Fitting a nanobody to an acidic and hydrophobic site on the nucleoid-associated protein ENM58_09580

A surface that mixes carboxylates with hydrocarbon poses a chemical problem. Hydrophobic side chains favor burial, whereas charged groups are costly to remove from water unless they find a partner. The site considered here, on nucleoid-associated protein ENM58_09580 from an Armatimonadota bacterium, presented both on its helices, beside a glycine-rich loop. The binder was a nanobody. All structures and effects on binding below came from computation, and none was measured.

Target sequence: MRSLLQQLLMRKALHLQERIAELQKELEQTKVEGTAGGGVVKVIASASGEILEVKISKELLKPEELELLEDLVLVAVRDALAKAQEASASKWQTMLSELGIPTDLLFGGSPR

Starting nanobody: QVQLAESGGGLVQPGGSLRLSCSASGGIDRLKSMGWYRQAPGKQRELVASILIALGDKTNYADSVKGRFTISRDNVEKRVYLEMNNLKPEDTAVYYCNAQVGRAQYWGQGTQVTVSS

Structure prediction before any mutation:
Amino acid sequence: MRSLLQQLLMRKALHLQERIAELQKELEQTKVEGTAGGGVVKVIASASGEILEVKISKELLKPEELELLEDLVLVAVRDALAKAQEASASKWQTMLSELGIPTDLLFGGSPR
Amino acid sequence: QVQLAESGGGLVQPGGSLRLSCSASGGIDRLKSMGWYRQAPGKQRELVASILIALGDKTNYADSVKGRFTISRDNVEKRVYLEMNNLKPEDTAVYYCNAQVGRAQYWGQGTQVTVSS
């Protein structure tokens, strides 16, 4: 025989699971853009951390500019991933706050 | 280690002008680009203007500032300037200098520009 407390805990667990699934879907649909060289390289990522698109200015497609291209792509990817992390953290904080969970203990300092 | 220092921000009336300056110091031998970004309250940081030094000082501007803002640099002093003319209230933001050296990006602390009557 299950107690009323066990039934309430099960309902809360299912609700949390639903909220996490909704958040993960929202993160997949949230796009951020990293850039380098003032926009000559752009990288689109999802807040879930997936790289979705790389856009490169044709001016970089010269053999003598290969090292510059590599540097700019690396910087743009880092920028996109940093922004994805910030967006993800922001949405996680919102969900945990709505559930009454103190976010200061979980995430530490303030994001920029 | 690269350090960026901005100056030239302030309060100005609509239609006025400001000149921002940013100097770069430290290990800047592989300087690839410098530029200006801005962030208004509640908005994402956005590109204003940039110079891609590694591609012959190719400049790029946000559509919202074309014809009003001019980016330039002084190679000897390793400075970049942003001449802002015909300023509008929507130009109000914190302006950040950005530099890319090799595979790293660096940011200044920002300078406030306020365009208000």
């Amino acid at each position: 025989m299950r107690s009323l407390l066990q039934q309430l805990l099960m309902r809360k667990a299912l609700h949390l699971q639903e909220r996490i699934a909704e958040l993960q879907k929202e993160l997949e649909q949230t796009k951020v853009e990293g850039t380098a060289g003032g926009g000559v390289v752009k990288v689109i990522a999802s807040a879930s951390g997936e790289i979705l698109e790389v856009k490169i200015s044709k001016e970089l497609l010269k053999p003598e500019e290969l090292e510059l291209l590599e540097d700019l792509v690396l910087v743009a990817v880092r920028d996109a991933l940093a922004k994805a992390q910030e967006a993800s953290a922001s949405k996680w904080q919102t969900m945990l706050s709505e559930l009454g969970i103190p976010t200061d203990l979980l995430f530490g300092g303030s994001p920029r | 280690q690269v350090q960026l220092a901005e100056s030239g921000g302030g309060l100005v009336q609509p239609g006025g002008s400001l000149r921002l300056s940013c100097s770069a110091s430290g290990g800047i031998d592989r300087l690839k680009s410098m530029g200006w970004y801005r962030q208004a309250p509640g908005k994402q940081r956005e590109l204003v203007a940039s110079i891609l030094i590694a591609l012959g000082d190719k400049t790029n501007y946000a559509d919202s500032v074309k014809g009003r803002f001019t980016i330039s640099r002084d190679n000897v002093e390793k400075r970049v300037y942003l001449e802002m003319n015909n300023l509008k209230p929507e130009d109000t933001a914190v302006y950040y200098c950005n530099a890319q050296v090799g595979r790293a990006q660096y940011w200044g602390q920002g300078t406030q520009v306020t365009v208000s009557s």

Residues are numbered sequentially along each chain, without an antibody numbering scheme. In the starting model, the nanobody's CDR1 reached target E67, CDR2 lay against target V40, E59, E65 and L68, and CDR3 met target G37, D71, L74, V75 and R78. Its framework touched target G38. Each mutant was made from the best design so far, called the baseline, and compared with it. All edits were in the nanobody.

The first mutant was S33E+L52A. S33 in CDR1 had grazed target G37, and L52 in CDR2 had rested on target V40. The pair was predicted to be deleterious. The mutant could not be placed on the target with confidence, so its contacts were unknown. Losing hydrocarbon and adding negative charge near an acidic site were both plausible causes. The starting design remained the baseline.

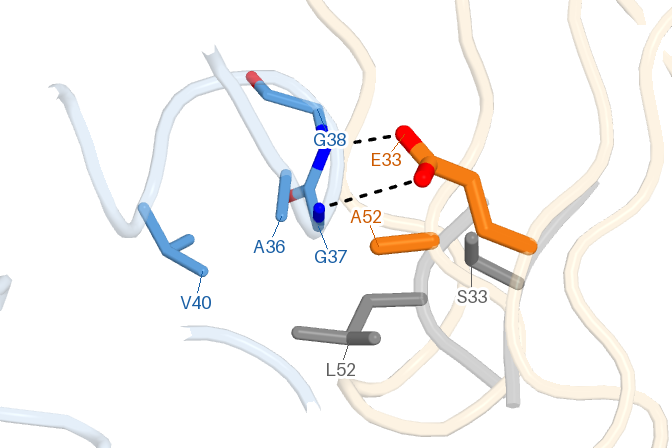
S33E+L52A near target G37, G38 and V40, with old side chains in gray, new ones in orange and target residues in blue. Dashes in these pictures mark polar contacts in a single prediction; the description keeps to bonds found in a majority of the models.

In K32Y+L52F, the same leucine was replaced along with K32 of CDR1, which had only brushed target L68 and D71. Predicted affinity increased greatly. Y32 lay against both residues and hydrogen-bonded to D71, while F52 kept target V40 and also reached G37, L60, L68 and L72. The phenyl ring probably filled a hydrophobic patch that leucine could not span, and tyrosine suited its mixed surroundings by offering a ring and a hydroxyl together. The credit could not be divided, and both edits entered the baseline.

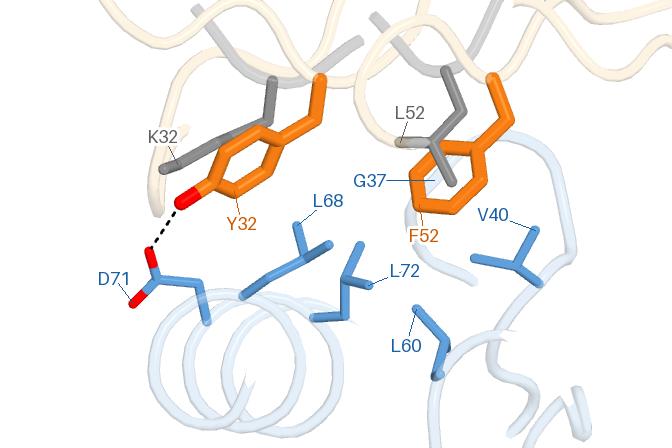
K32Y+L52F with target G37, V40, L60, L68, D71 and L72.

S33D+S50K changed two serines facing the glycine loop. S33 now lay against target G37, and S50 of CDR2 hydrogen-bonded to the backbone of target G38. The modelled interface deteriorated. Neither new residue held a steady contact, the nanobody shifted, and F52 lost target V40, L60 and L68. A loop offering mainly backbone probably accommodated small neutral groups better than charged ones. The serines were retained.

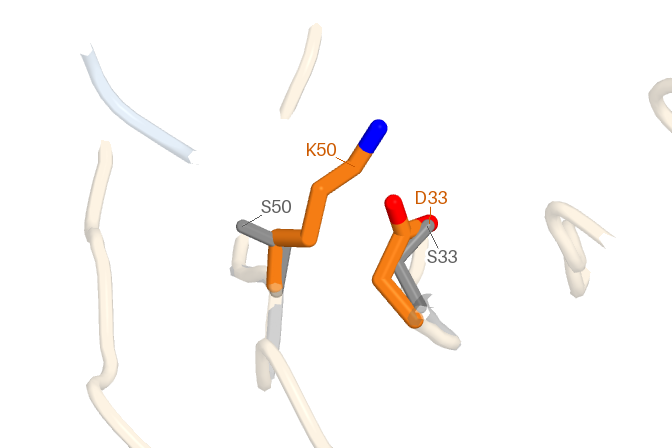
S33D+S50K, with the old binder laid onto the new pose and no target residue close enough to be drawn.

Next came R30I+A54G. R30 in CDR1 had formed salt bridges with target E67 and D71, and A54 in CDR2 had touched target L68. These edits were expected to hurt, and were dropped. Neither replacement maintained contact, and the nanobody's L55 also lost target L68. Isoleucine could not pair with a carboxylate, and glycine removed a methyl group while probably loosening the loop, so either could have been responsible.

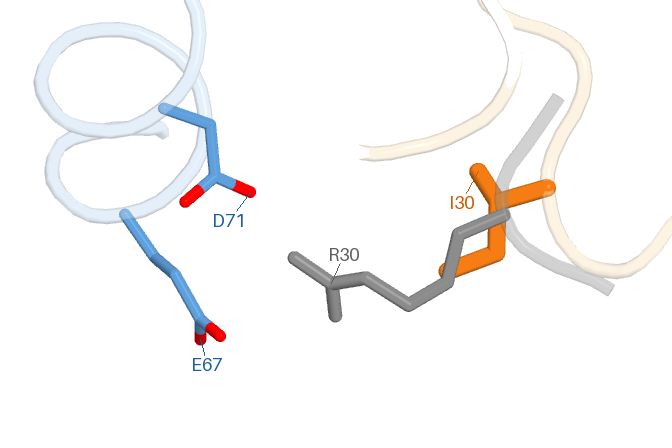
R30I, one of the two edits, with target E67 and D71.

A54T altered only the alanine beside target L68. Predicted binding was much weaker, and alanine stayed. T54 merely skimmed target E65 and L68, and neighboring L55 lost its contact with L68. Threonine branches at its beta carbon and carries a hydroxyl, which may have made it an awkward fit against the leucine.

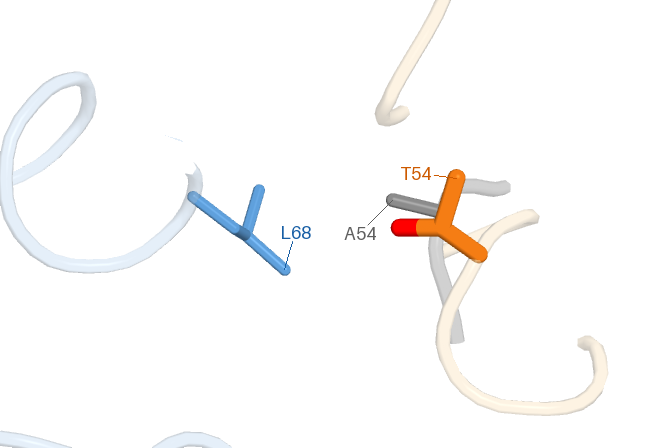
A54T beside target L68.

A54M put a longer side chain at the same contact with target L68. This edit was predicted to be neutral and was not adopted. M54 kept the contact, so size alone did not explain the threonine result. L55 again lost target L68, making that loss an unlikely explanation too. The position seemed to accept an unbranched nonpolar side chain without rewarding extra length.

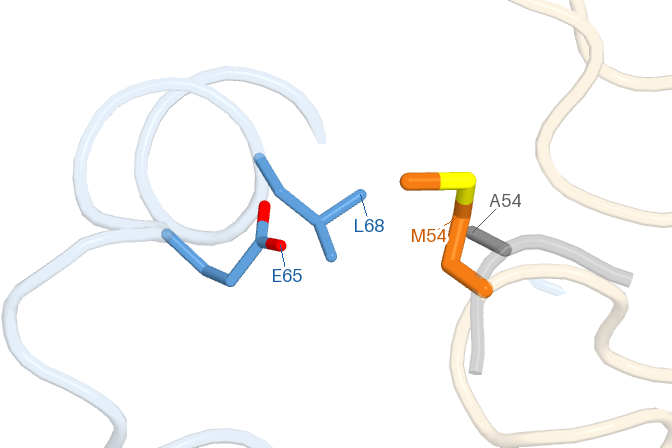
A54M with target E65 and L68.

L55I+Q105L combined edits in CDR2 and CDR3. L55 had lain across target E59, L60, E65 and L68, and Q105 against target V75. The modelled interface improved, and both edits were carried forward. I55 retained only E65 and L68, L105 stayed on V75, and the nanobody's K58 drew back from target E59. Leucine may have matched the valine better than a polar amide did, but the contacts did not readily explain the gain or assign it to either edit.

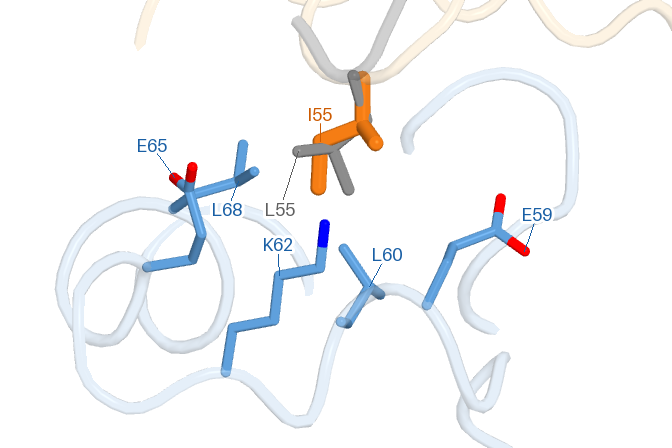
L55I, one of the two edits, with target E59, L60, K62, E65 and L68.

S33N enlarged the serine resting on target G37 without adding charge. Predicted affinity was essentially unchanged, and the baseline kept serine. N33 still met G37, although the nanobody's S50 and Q100 lost their hydrogen bonds to the glycine loop, while R30 gained closer contact with target E67. A modest neutral side chain was apparently tolerated here, and those hydrogen bonds did not appear indispensable.

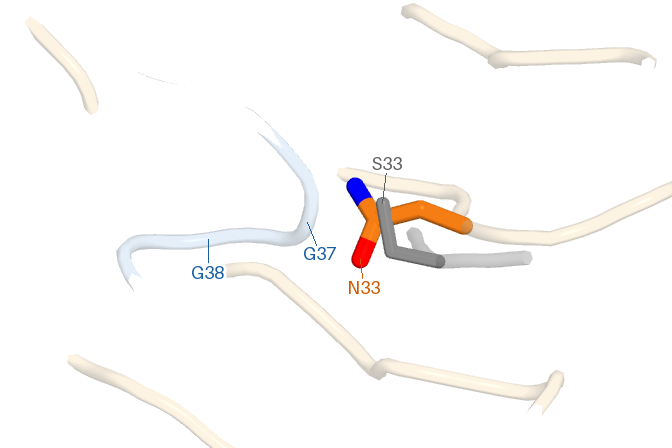
S33N beside target G37 and G38.

Y32R+G102S replaced the tyrosine that contacted target L68 and D71, together with a CDR3 glycine at the fringe of target D71 and V75. The combination was predicted to be strongly deleterious and was discarded. No reliable binding arrangement emerged. Arginine might in principle have paired with D71, but it probably could not replace the ring's fit against L68. Serine may also have disturbed CDR3.

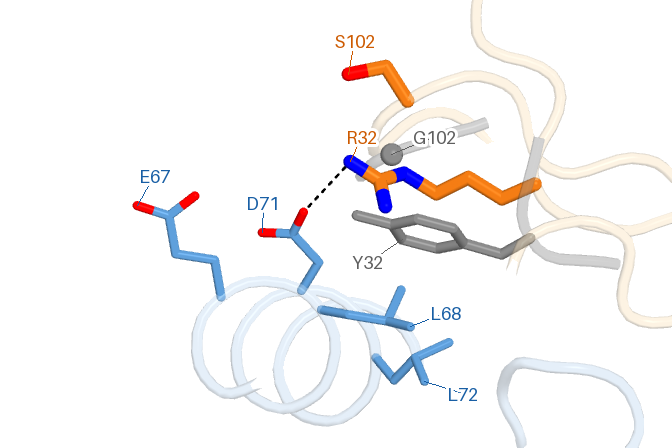
Y32R+G102S with target E67, L68, D71 and L72.

G102K changed that glycine alone, again starting from its faint contact with target D71 and V75. Predicted binding was stronger. K102 lay along target E67 and formed a salt bridge with it, while R30 left E67 and D71 to pair with target E65. The long cationic side chain apparently reached a carboxylate from a position that had contributed little, spreading the nanobody's positive charges along the acidic surface. Lysine joined the baseline.

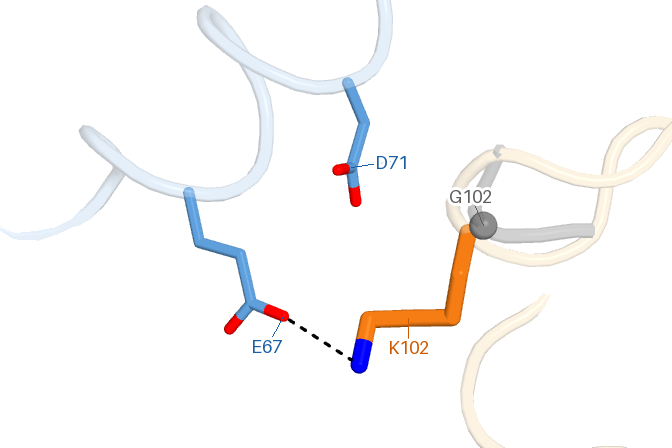
G102K with target E67 and D71.

F52I+R103E altered the ring on the hydrophobic patch and a CDR3 arginine that lay against target D71 and L74, salt-bridged to the former. Predicted affinity decreased sharply, and neither edit was kept. I52 touched only target G37. E103 still lay against D71 and L74 and gained a backbone hydrogen bond to target R78, but it placed negative charge beside D71. Lost hydrophobic contact and charge repulsion probably both contributed.

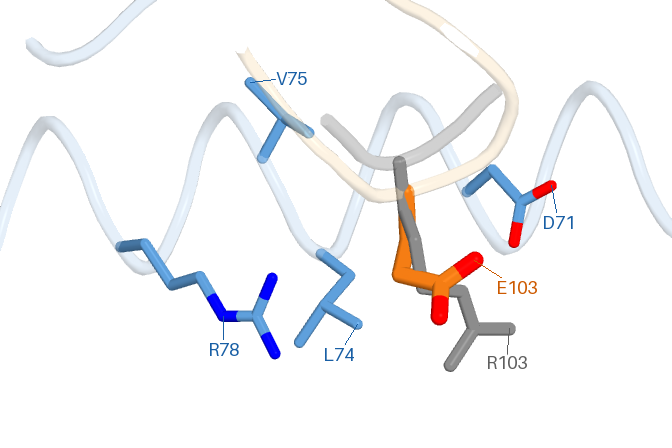
R103E, one of the two edits, with target D71, L74, V75 and R78.

K58S+L105T shortened a CDR2 lysine that now scarcely reached target E59 and the leucine resting on target V75. The edits were expected to make little difference and were set aside. S58 hydrogen-bonded to E59, whereas T105 almost lost V75. A small gain may have offset a small loss, or both positions may have mattered little.

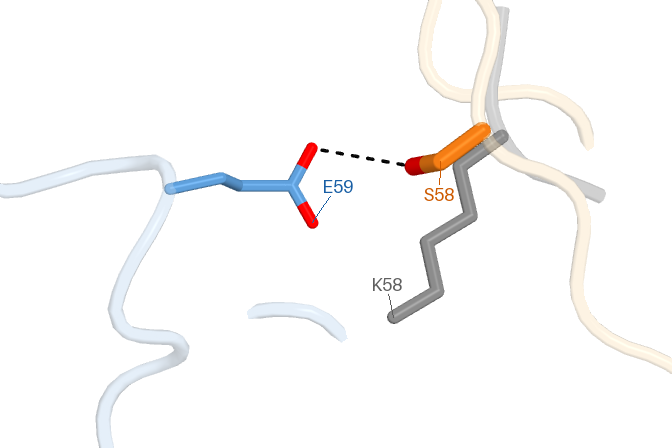
K58S, one of the two edits, beside target E59.

K58R changed only the lysine near target E59. The prediction was again neutral, so lysine remained. R58 lay against E59 and formed a salt bridge. An ion pair at an exposed edge may only repay the cost of displacing water and ordering a flexible side chain, which could explain why this new bridge brought no predicted benefit.

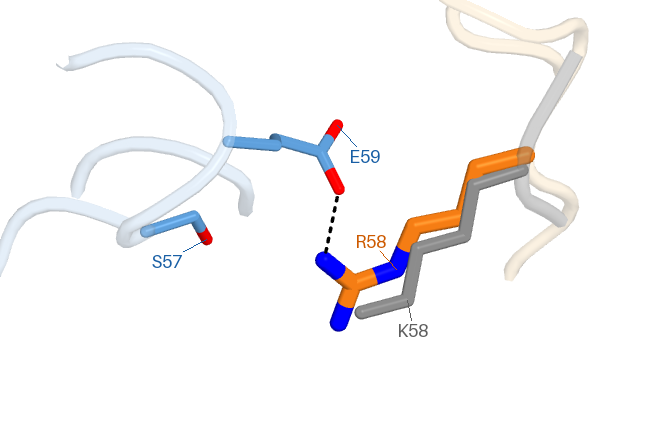
K58R with target S57 and E59.

Y32V+R103L put aliphatic side chains in place of the tyrosine on target L68 and D71 and the arginine on target D71 and L74. Predicted binding was weaker, and the baseline stood. V32 only grazed target G37 and L72. L103 contacted target D71, L74 and V75 but could form no salt bridge, and F52 lost target L68. The hydrogen bond and ion pair that the old residues had offered D71 were both gone, and added hydrocarbon contact apparently did not compensate.

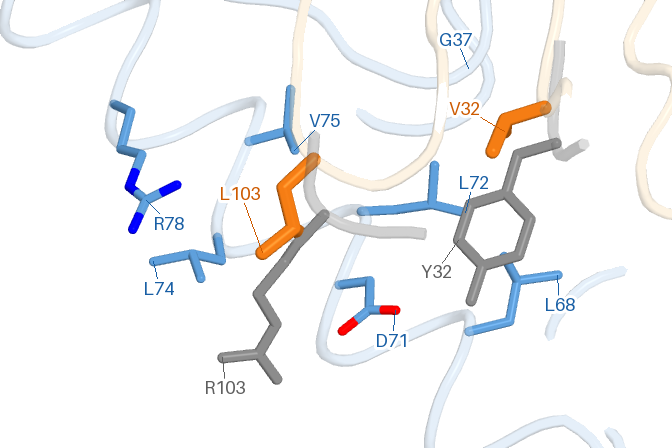
Y32V+R103L with target G37, L68, D71, L72, L74 and V75.

I55L+K102G restored two starting residues. In the baseline, I55 rested on target K62 and L68, and K102 paired with target E67. The modelled interface deteriorated markedly, and the reversions were rejected. L55 contacted target E59 and L60 instead, G102 hardly reached target D71, and R30 returned to E67 and D71. The loss agreed with the predicted benefit of G102K alone, and its size suggested that isoleucine had also contributed.

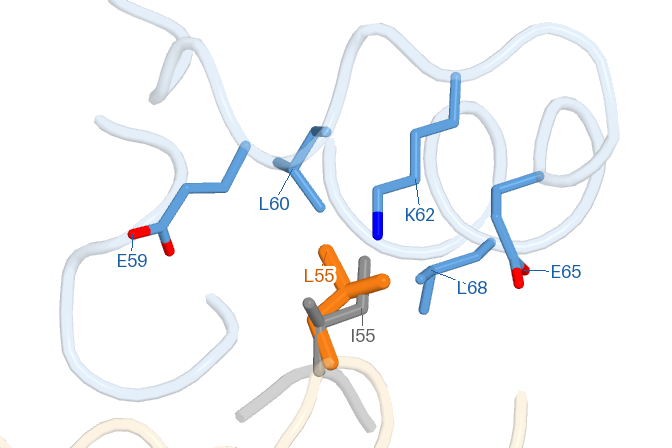
I55L, one of the two edits, with target E59, L60, K62, E65 and L68.

F52L+L105E replaced the ring spanning the hydrophobic patch and the leucine on target V75. The pair was expected to hurt and was not retained. L52 reached only target V40, as in the starting design, while E105 still lay against V75. Reduced coverage of the patch was a likely cause, although a carboxylate beside valine may have added to the cost.

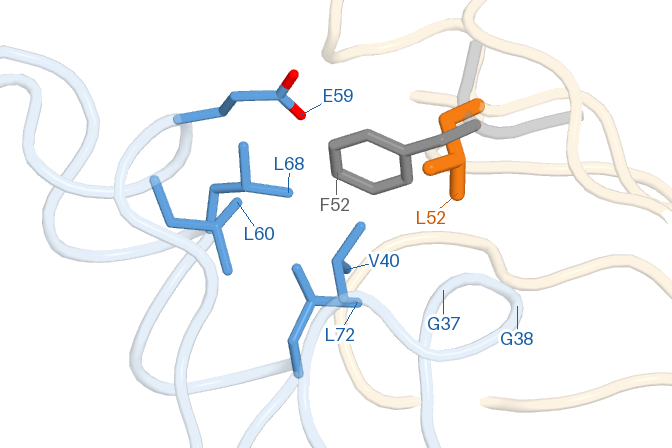
F52L, one of the two edits, with target G37, V40, L60, L68 and L72.

The best design overall was therefore K32Y+L52F+L55I+G102K+Q105L. Its predicted binding was far stronger than that of the starting nanobody, and its interface was modelled with confidence.

Final nanobody: QVQLAESGGGLVQPGGSLRLSCSASGGIDRLYSMGWYRQAPGKQRELVASIFIAIGDKTNYADSVKGRFTISRDNVEKRVYLEMNNLKPEDTAVYYCNAQVKRALYWGQGTQVTVSS

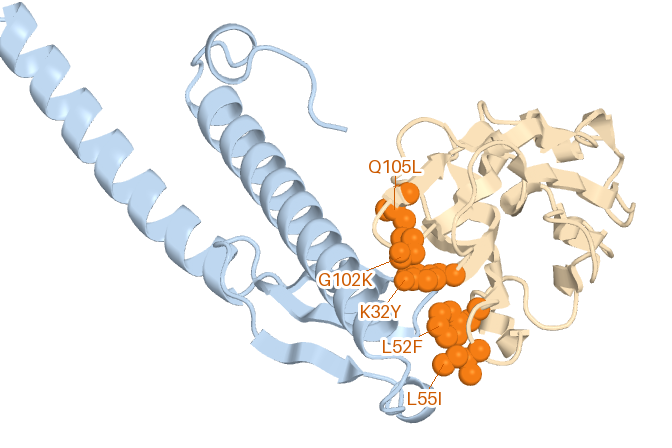
The whole final complex, with the target in pale blue, the nanobody in pale orange and side chains that differ from the start as orange spheres.

For this target, the predictions favored an aromatic center flanked by positive charge. Nanobody F52 covered target V40, L60, L68 and L72, and Y32 linked target L68 with D71. Every mutant that replaced either ring fared worse, although each carried a second edit. Nanobody R30, K102 and R103 paired with target E65, E67 and D71, respectively, with the clearest evidence for K102.

Around this center, the predictions favored small neutral residues at nanobody positions 33 and 50 against the glycine loop, alanine or methionine at 54, and isoleucine at 55. Leucine suited position 105, though less decisively, and position 58 was permissive. The changes to avoid were smaller aliphatic residues in place of the rings, threonine at 54, charged groups against the glycine loop, and a carboxylate or plain hydrocarbon in place of the arginine facing target D71.